# Reshaping a minibinder against TssJ, replacement by replacement

The surface this binder covers is a stretch of beta sheet bordered by loops and a short helical segment. It offers exposed valine, proline and phenylalanine side chains, with polar groups and arginines among them. It belongs to TssJ, a type VI secretion system lipoprotein from Amaricoccus.

The target sequence is: MTMRRRDFLVTAAASGLLAGCGGDEPPPPPGPTIVNVMVTGTPGMNPGPDGTDRPLTLFLLRLKETTAFEAADLYAAQADPAAAAGAGLIGMDQLVIPPGGSGAKSLTFEPEATALGLLAFPRDPAGRVWRLVAPVTPHQVTTAKVTLGPGGIVLEMS

The starting design, a 68-residue minibinder, is: QEYAYYELTEEQILDYLEYLQEQYEEAYEAMGGDEDEDSKDYGRMQFYKNMYQQYKEEYENGNFYFVQ

Co-folded model of the target and the binder:
Amino acid sequence: MTMRRRDFLVTAAASGLLAGCGGDEPPPPPGPTIVNVMVTGTPGMNPGPDGTDRPLTLFLLRLKETTAFEAADLYAAQADPAAAAGAGLIGMDQLVIPPGGSGAKSLTFEPEATALGLLAFPRDPAGRVWRLVAPVTPHQVTTAKVTLGPGGIVLEMS
Amino acid sequence: QEYAYYELTEEQILDYLEYLQEQYEEAYEAMGGDEDEDSKDYGRMQFYKNMYQQYKEEYENGNFYFVQ
């Protein structure tokens, strides 16, 4: 009887529902990935023409890959910071740090975003660290302690 | 509406705007009309132009935070 085989298929569908109810409780979803960026500006962070420090913009990039970001030319990156990351860019934020001042921003990293990129372009970038990247530990709250000084960007992840 | 909050005094914001404009003018003049998009002066010109425009708009819209 063809109808009884089709009735058996309806029973198989009900079995699928019971299988969904009969297993162990699934593990909880992983927690969010959060990076709390804390920035301090120190003397020499961005000397203007008169030698007096000026405010400095810090770009904060959430990256899914870092190859283009790490290979970017300084002046091309300066012209278009978002484009410096190429296909790796998930999102970009920024802070303005006054001389001797501070700033903070809490970033929620998308699941595909695995690294924090930093860019800063002082008036004279020669001999200064203007670009850094660090891996971000997924499903954790991390502090990114950033210092802007005469050597450029210094980053400590914890 | 979300506000952009900058912990700068009004004097610091105005000084930054003046600095950005001066750096833009310096880079623009250094190009001498040669728009080599891979050059130092083009990159600097674009950066200072974009930062000046962004922060001038934020200042005019009251999107900054006075530090006391």

The binder's first helix lays Y16 against target P55 and V96, and Y19 against target R54 and R123. Its second helix sets F47 among target F59, Q78 and F121, while binder Y55 hydrogen bonds to target T57 and Q94.

Each step changes the best design so far and is compared with it. All structures and shifts in binding are computed predictions, unconfirmed by measurement.

## Step 1: E to A at position 7, R to Y at 44, F to H at 47, Y to F at 55

Together, these replacements rank far worse than the start. The variant cannot be placed reliably on the target, so its contacts are unknown. It alters the ring facing target F59 and F121 and removes the hydroxyl that bonds to target T57 and Q94, either of which could be costly.

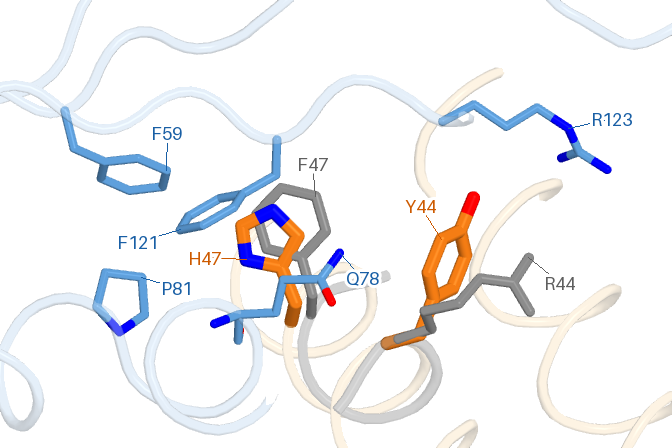
F to H at position 47 and R to Y at 44 near target F59, Q78 and F121, with old side chains gray, new ones orange and target residues blue. Here and below, any dashes link polar atoms that lie close in one sampled model; a bond that most other predictions lack is treated as absent in the text.

## Step 2: F to Y at position 47

Tyrosine here makes a much poorer predicted binder, with no dependable bound structure. The only addition is a hydroxyl, which suggests that the site formed by target F59, Q78 and F121 lacks either the room or a bonding partner for it.

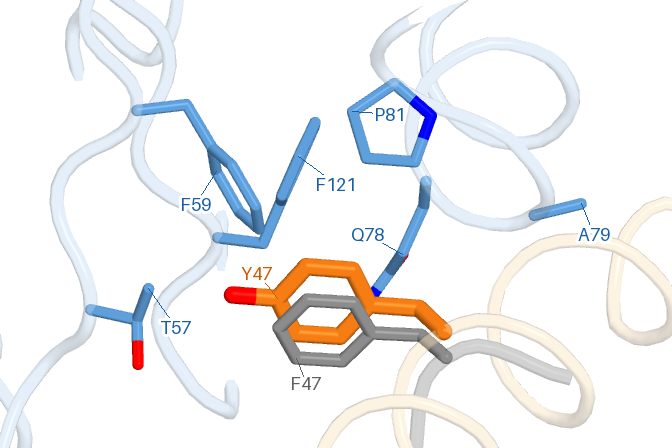
F to Y at position 47, overlaid on the earlier pose near target F59, Q78 and F121.

## Step 3: Y to H at position 48

Histidine ranks about the same and is not kept. The original tyrosine, on the second helix, only grazes target Q78 and R123, and histidine makes no lasting contact. There seems to be little to lose here.

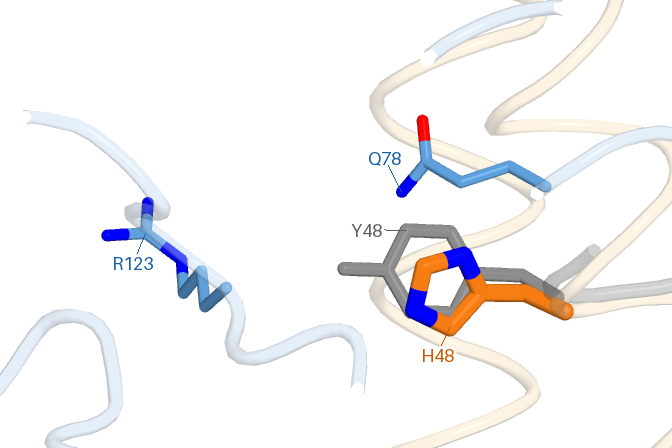
Y to H at position 48, with target Q78 and R123.

## Step 4: Y to S at position 6, K to E at 40, R to K at 44, F to Y at 47

By the model, this combination is far less likely to bind, and its placement is uncertain. It includes the tyrosine at binder position 47 that is damaging alone, so it says little about the other three replacements.

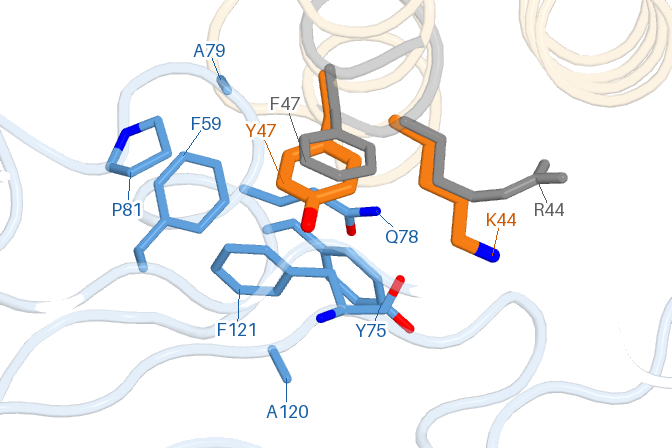
F to Y at position 47 and R to K at 44, overlaid on the earlier pose near target F59, Y75, Q78 and F121.

## Step 5: Y to K at position 6, Q to W at 12, F to H at 47, Y to W at 55

This set ranks far worse and yields no trustworthy complex. All four original residues touch the target. Tryptophan at binder position 55 is bulkier than tyrosine and lacks its hydroxyl, so it may fit poorly beside target T57 and Q94, but binder F47 is lost too.

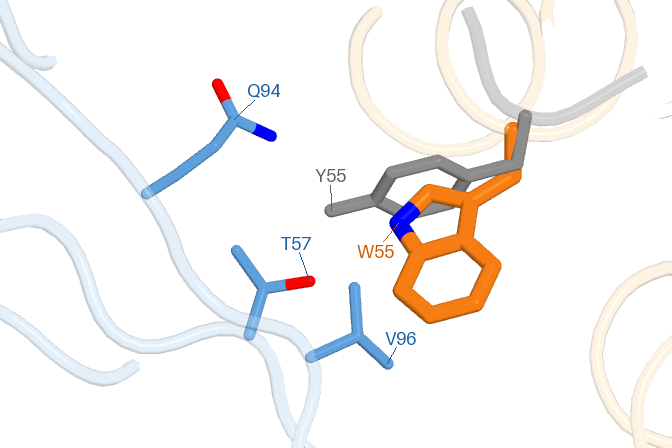
Y to W at position 55, overlaid on the earlier pose beside target T57, Q94 and V96.

## Step 6: Y to L at position 6

With leucine, the ranking is essentially unchanged, and the starting design stays. Tyrosine on the binder's first strand rests against target V96, whereas leucine only brushes target A104. The ring's packing therefore appears dispensable.

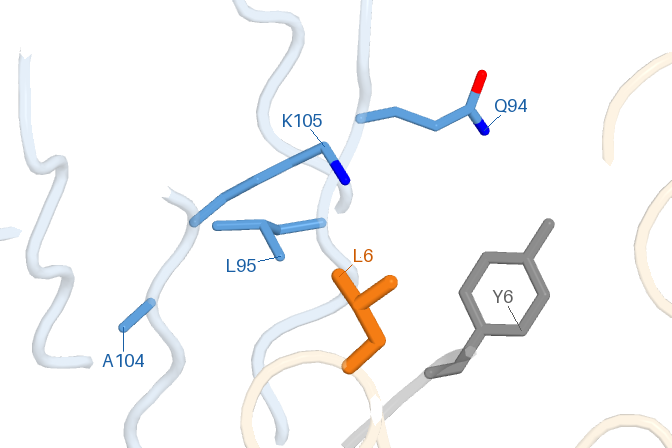
Y to L at position 6 near target L95, A104 and K105, with the old binder overlaid on the new pose.

## Step 7: Y to R at position 6, L to Q at 8, Y to G at 16, Y to K at 19

The result is a far poorer predicted binder that finds no convincing position on the target. Binder L8 and Y16 normally cover target P55 and V96. Glutamine and glycine would remove much of that nonpolar cover, and glycine may also loosen the first helix, though no single cause is isolated.

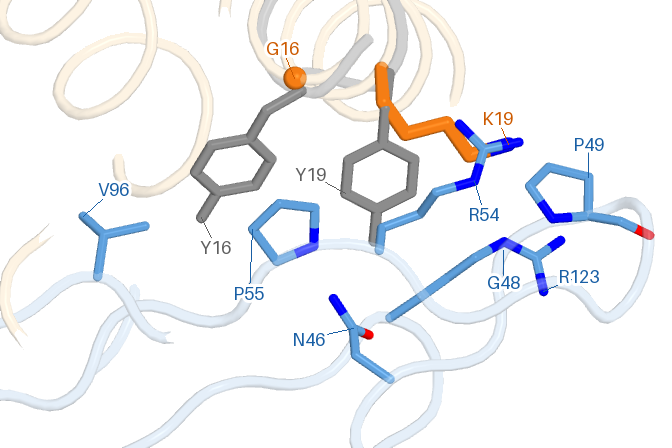
Y to K at position 19 and Y to G at 16, overlaid on the earlier pose near target R54, P55, V96 and R123.

## Step 8: E to L at position 7, D to N at 15, Q to M at 46, F to K at 47

These replacements rank far worse, leaving the bound arrangement unresolved. The first three positions make only glancing contact in the starting design. Suspicion falls on the lysine, which would bring a charge up against target F59 and F121.

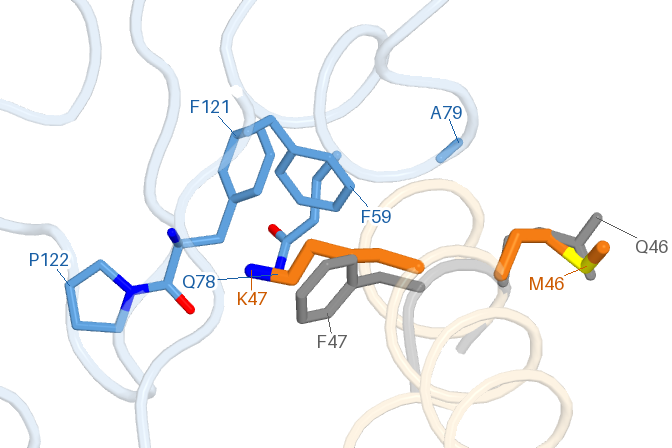
F to K at position 47 and Q to M at 46, overlaid on the earlier pose near target F59, Q78, A79 and F121.

## Step 9: E to V at position 7, L to F at 8, Y to I at 19, Q to K at 23

Binding becomes far less likely, by the model, and the binder docks differently. Its residue 8 leaves target P55, V96 and P98 for a patch including P32, I34 and V141. Binder residues 19 and 23 abandon target R123 for T108 and E110. These new contacts probably reflect loss of the original fit.

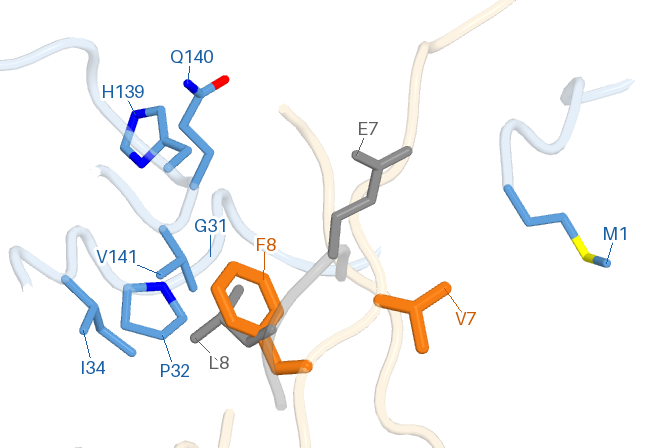
L to F at position 8 and E to V at 7 near target P32, I34 and V141, with the old binder overlaid on the new pose.

## Step 10: Y to H at position 19

Histidine at this first-helix position ranks worse. Tyrosine lies against both target R54 and R123, while histidine keeps only R54. Aromatic rings pack well against arginine's flat end, and the smaller ring may be unable to span the pair. New contacts from the second helix to target P81 and T57 do not compensate.

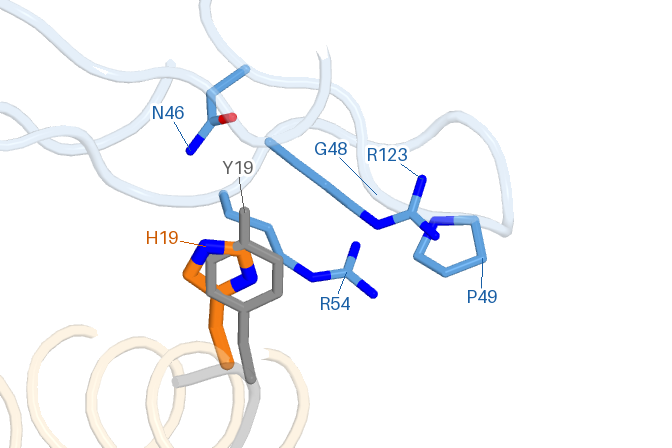
Y to H at position 19, with target N46, R54 and R123.

## Step 11: K to R at position 40, Y to L at 48, M to L at 51, Y to F at 55

This version of the second helix gives a much poorer predicted binder, with no reliable geometry to inspect. Phenylalanine cannot make tyrosine's hydrogen bonds to target T57 and Q94, and branched leucine may fit target F59 less well than flexible methionine. Neither is tested alone.

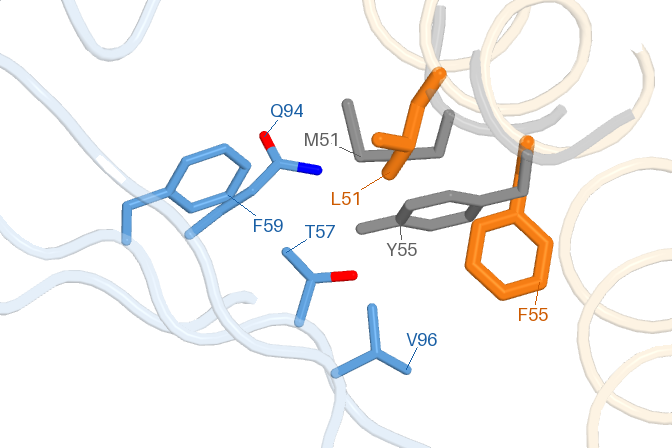
Y to F at position 55 and M to L at 51, with target T57, F59, Q94 and V96.

## Step 12: F to N at position 47

Asparagine ranks far worse. It hydrogen bonds to the backbone of target Q78 and touches A79, but gives up target F59 and F121. Binder M51 also slips from target F59 to T57. A new hydrogen bond is apparently poor payment for uncovering the aromatic patch.

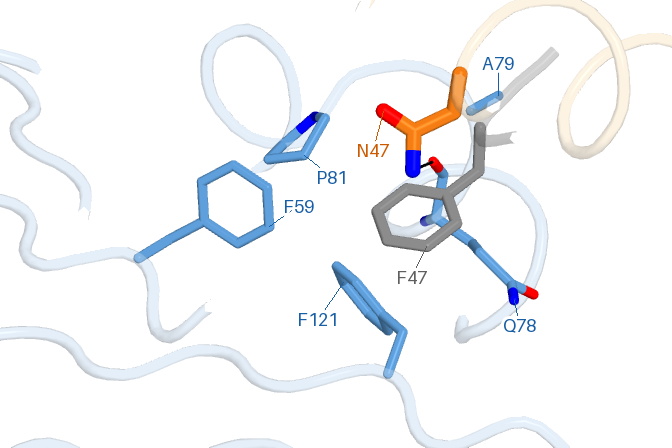
F to N at position 47, with target F59, Q78, A79 and F121.

## Step 13: Q to V at position 12, Y to I at 16, Q to E at 23, Q to W at 46

The model finds this variant far less likely to bind. Binder E23 gains a salt bridge to target R123, V12 still touches target P98, and W46 finds no stable partner. Binder I16 keeps its packing on target P55 and V96 but loses the hydrogen bond to T57, while binder L8 loses target V96. Those losses may outweigh the new charge pair.

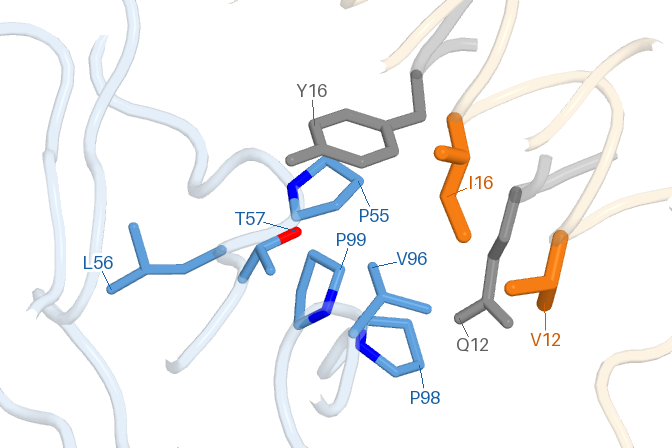
Y to I at position 16 and Q to V at 12, with target P55, T57, V96 and P98.

## Step 14: Y to S at position 6

Serine ranks better, and this becomes the best design so far. Where tyrosine leans on target V96, serine hydrogen bonds to that residue's backbone. Backbone hydrogen bonds also appear from binder Y3, Y5 and E7 to target S106, A104 and S102, respectively, pairing the two strands.

A small polar side chain plausibly lets the strands close up in a way that tyrosine and leucine do not. The same serine is present in step 4, where its companions probably mask the benefit.

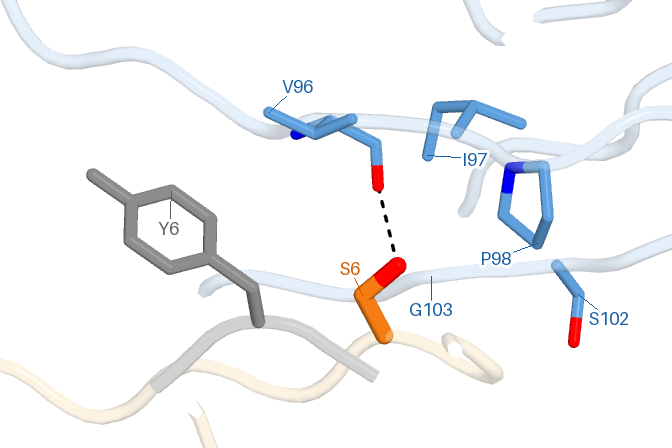
Y to S at position 6 near target V96, S102 and G103, with the old binder overlaid on the new pose.

## Step 15: E to D at position 7, I to M at 13, D to E at 38, G to A at 43

Added to the serine design, these make a better predicted binder, and all four are carried forward. The shorter binder D7, in the loop after the strand, keeps its bonds to target S102, adds another to that residue's backbone and meets target G101. Binder A43 settles against target Y75 and A79, which glycine hardly reaches, and alanine also favors a helix.

Binder M13 has no persistent target contact, and E38 only skims target Y75. Positions 7 and 43 offer the clearest explanations, but the credit belongs to the group.

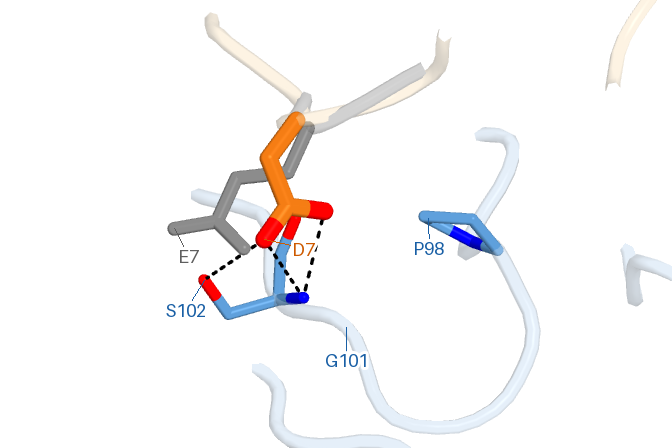
E to D at position 7, with target P98, G101 and S102.

## Step 16: A to Q at position 4, S to Y at 6, Y to V at 16, Q to Y at 46

This combination ranks worse than the step 15 design, and the binder shifts. Its residue 6 loses the bond to target V96, and its Y5 unpairs from target A104. Valine at binder position 16 gives up target L56 and the hydrogen bonds to T57. Gains elsewhere, including binder Y46 against target A79 and a salt bridge from binder E26 to target R123, seem too small to offset this.

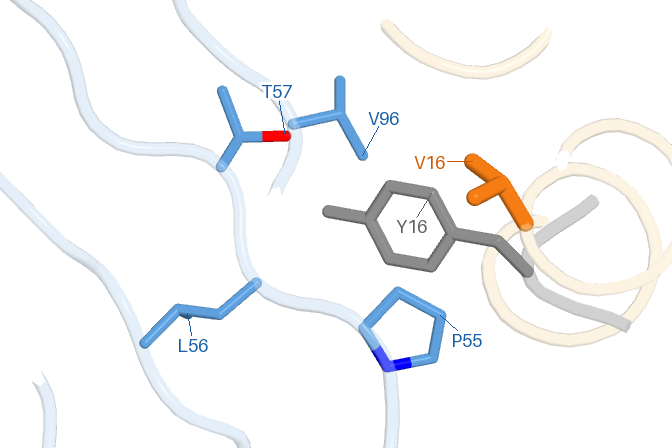
Y to V at position 16, with target P55, L56, T57 and V96.

## Step 17: E to D at position 2, S to Y at 6, Y to F at 19, A to G at 43

With these replacements the design is less likely to bind, by the model. Binder D2 lets go of target S106 and T108, and G43 retreats from target Y75 and A79. Binder F19 still covers the arginines but cannot hydrogen bond to target N46. As in step 16, tyrosine's return at position 6 coincides with lost pairing to target A104, consistent with bulk there hindering the strand.

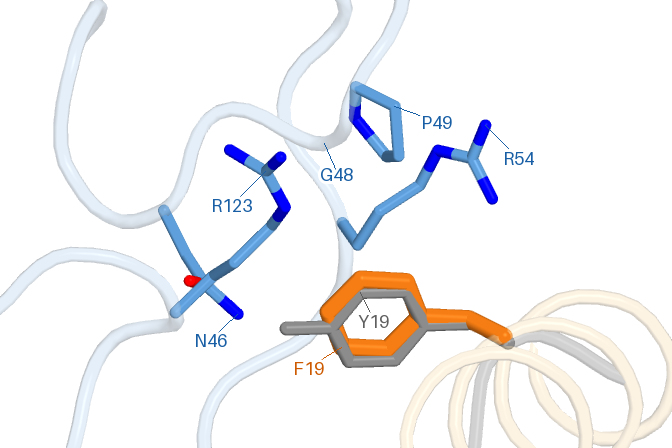
Y to F at position 19, with target N46, R54 and R123.

## Step 18: A to L at position 4

Leucine ranks about level with the best design so far and is not adopted. It loses alanine's contact with target K105 and only grazes A104. Binder E2 also loses target S106, but binder Y5 picks up target L95 and K105, so the changes may cancel.

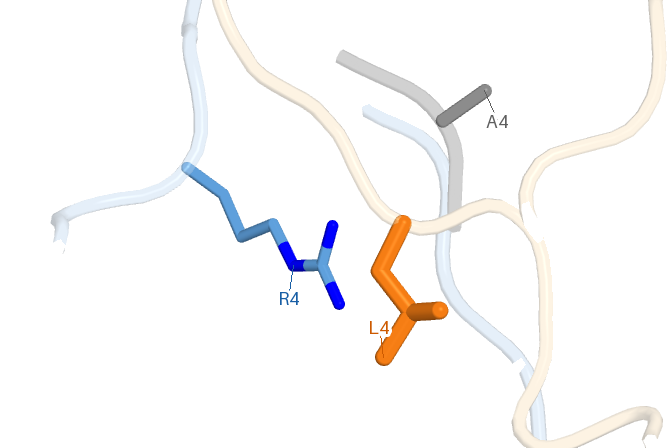
A to L at position 4, with target R4 drawn and the old binder overlaid on the new pose.

## Step 19: K to S at position 40

Serine gives a comparable predicted binder, so lysine stays. Both side chains touch target Y75 from the second helix, suggesting that neither length nor positive charge matters much here.

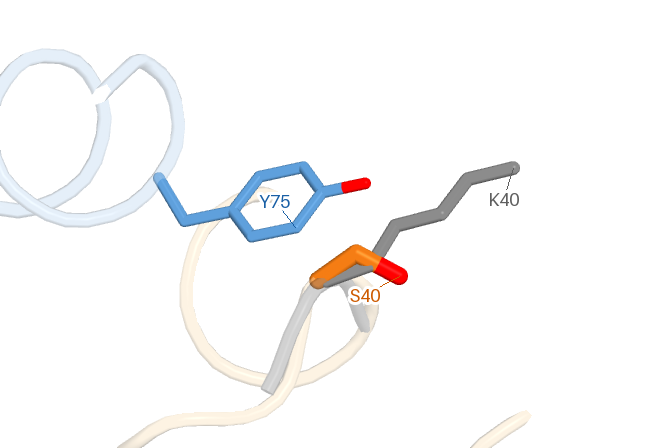
K to S at position 40, with target Y75.

## The resulting design

The best design overall comes from step 15 and ranks better than the start. It carries Y to S at position 6, E to D at 7, I to M at 13, D to E at 38 and G to A at 43, and its interface is predicted with confidence.

Its sequence is: QEYAYSDLTEEQMLDYLEYLQEQYEEAYEAMGGDEDEESKDYARMQFYKNMYQQYKEEYENGNFYFVQ

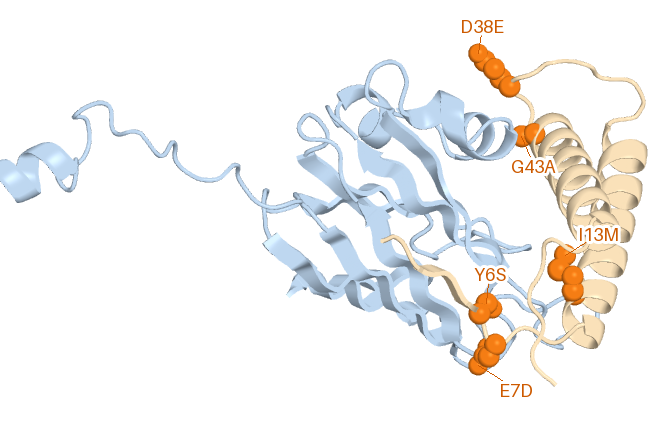
The final complex, with the target pale blue, the binder pale orange and side chains that differ from the start as orange spheres.

## What this target wants from a binder

The predictions favor phenylalanine at binder position 47, covering target F59 and F121, with M51 alongside. Tyrosine or asparagine alone at 47 ranks far worse, as does every combination placing histidine or lysine there.

They also favor a binder strand paired with the target backbone from S102 to S106. Serine at binder position 6 is the one replacement that improves the ranking alone. Aspartate at 7 and alanine at 43 add close contacts, though they succeed only as part of a group.

At binder position 19, the predictions prefer tyrosine to histidine across target R54 and R123. The best design also keeps a nonpolar L8 on target V96 and P98, and tyrosines at 16 and 55 that combine packing on target V96 with hydrogen bonds to T57. The evidence for these three positions comes only from combined replacements.

Binder positions 4, 40 and 48 tolerate the single replacements tried. The changes to avoid, by the model, are polar groups at 47, a return to bulk at 6, and trading the interface's aromatic side chains for an isolated hydrogen bond or salt bridge.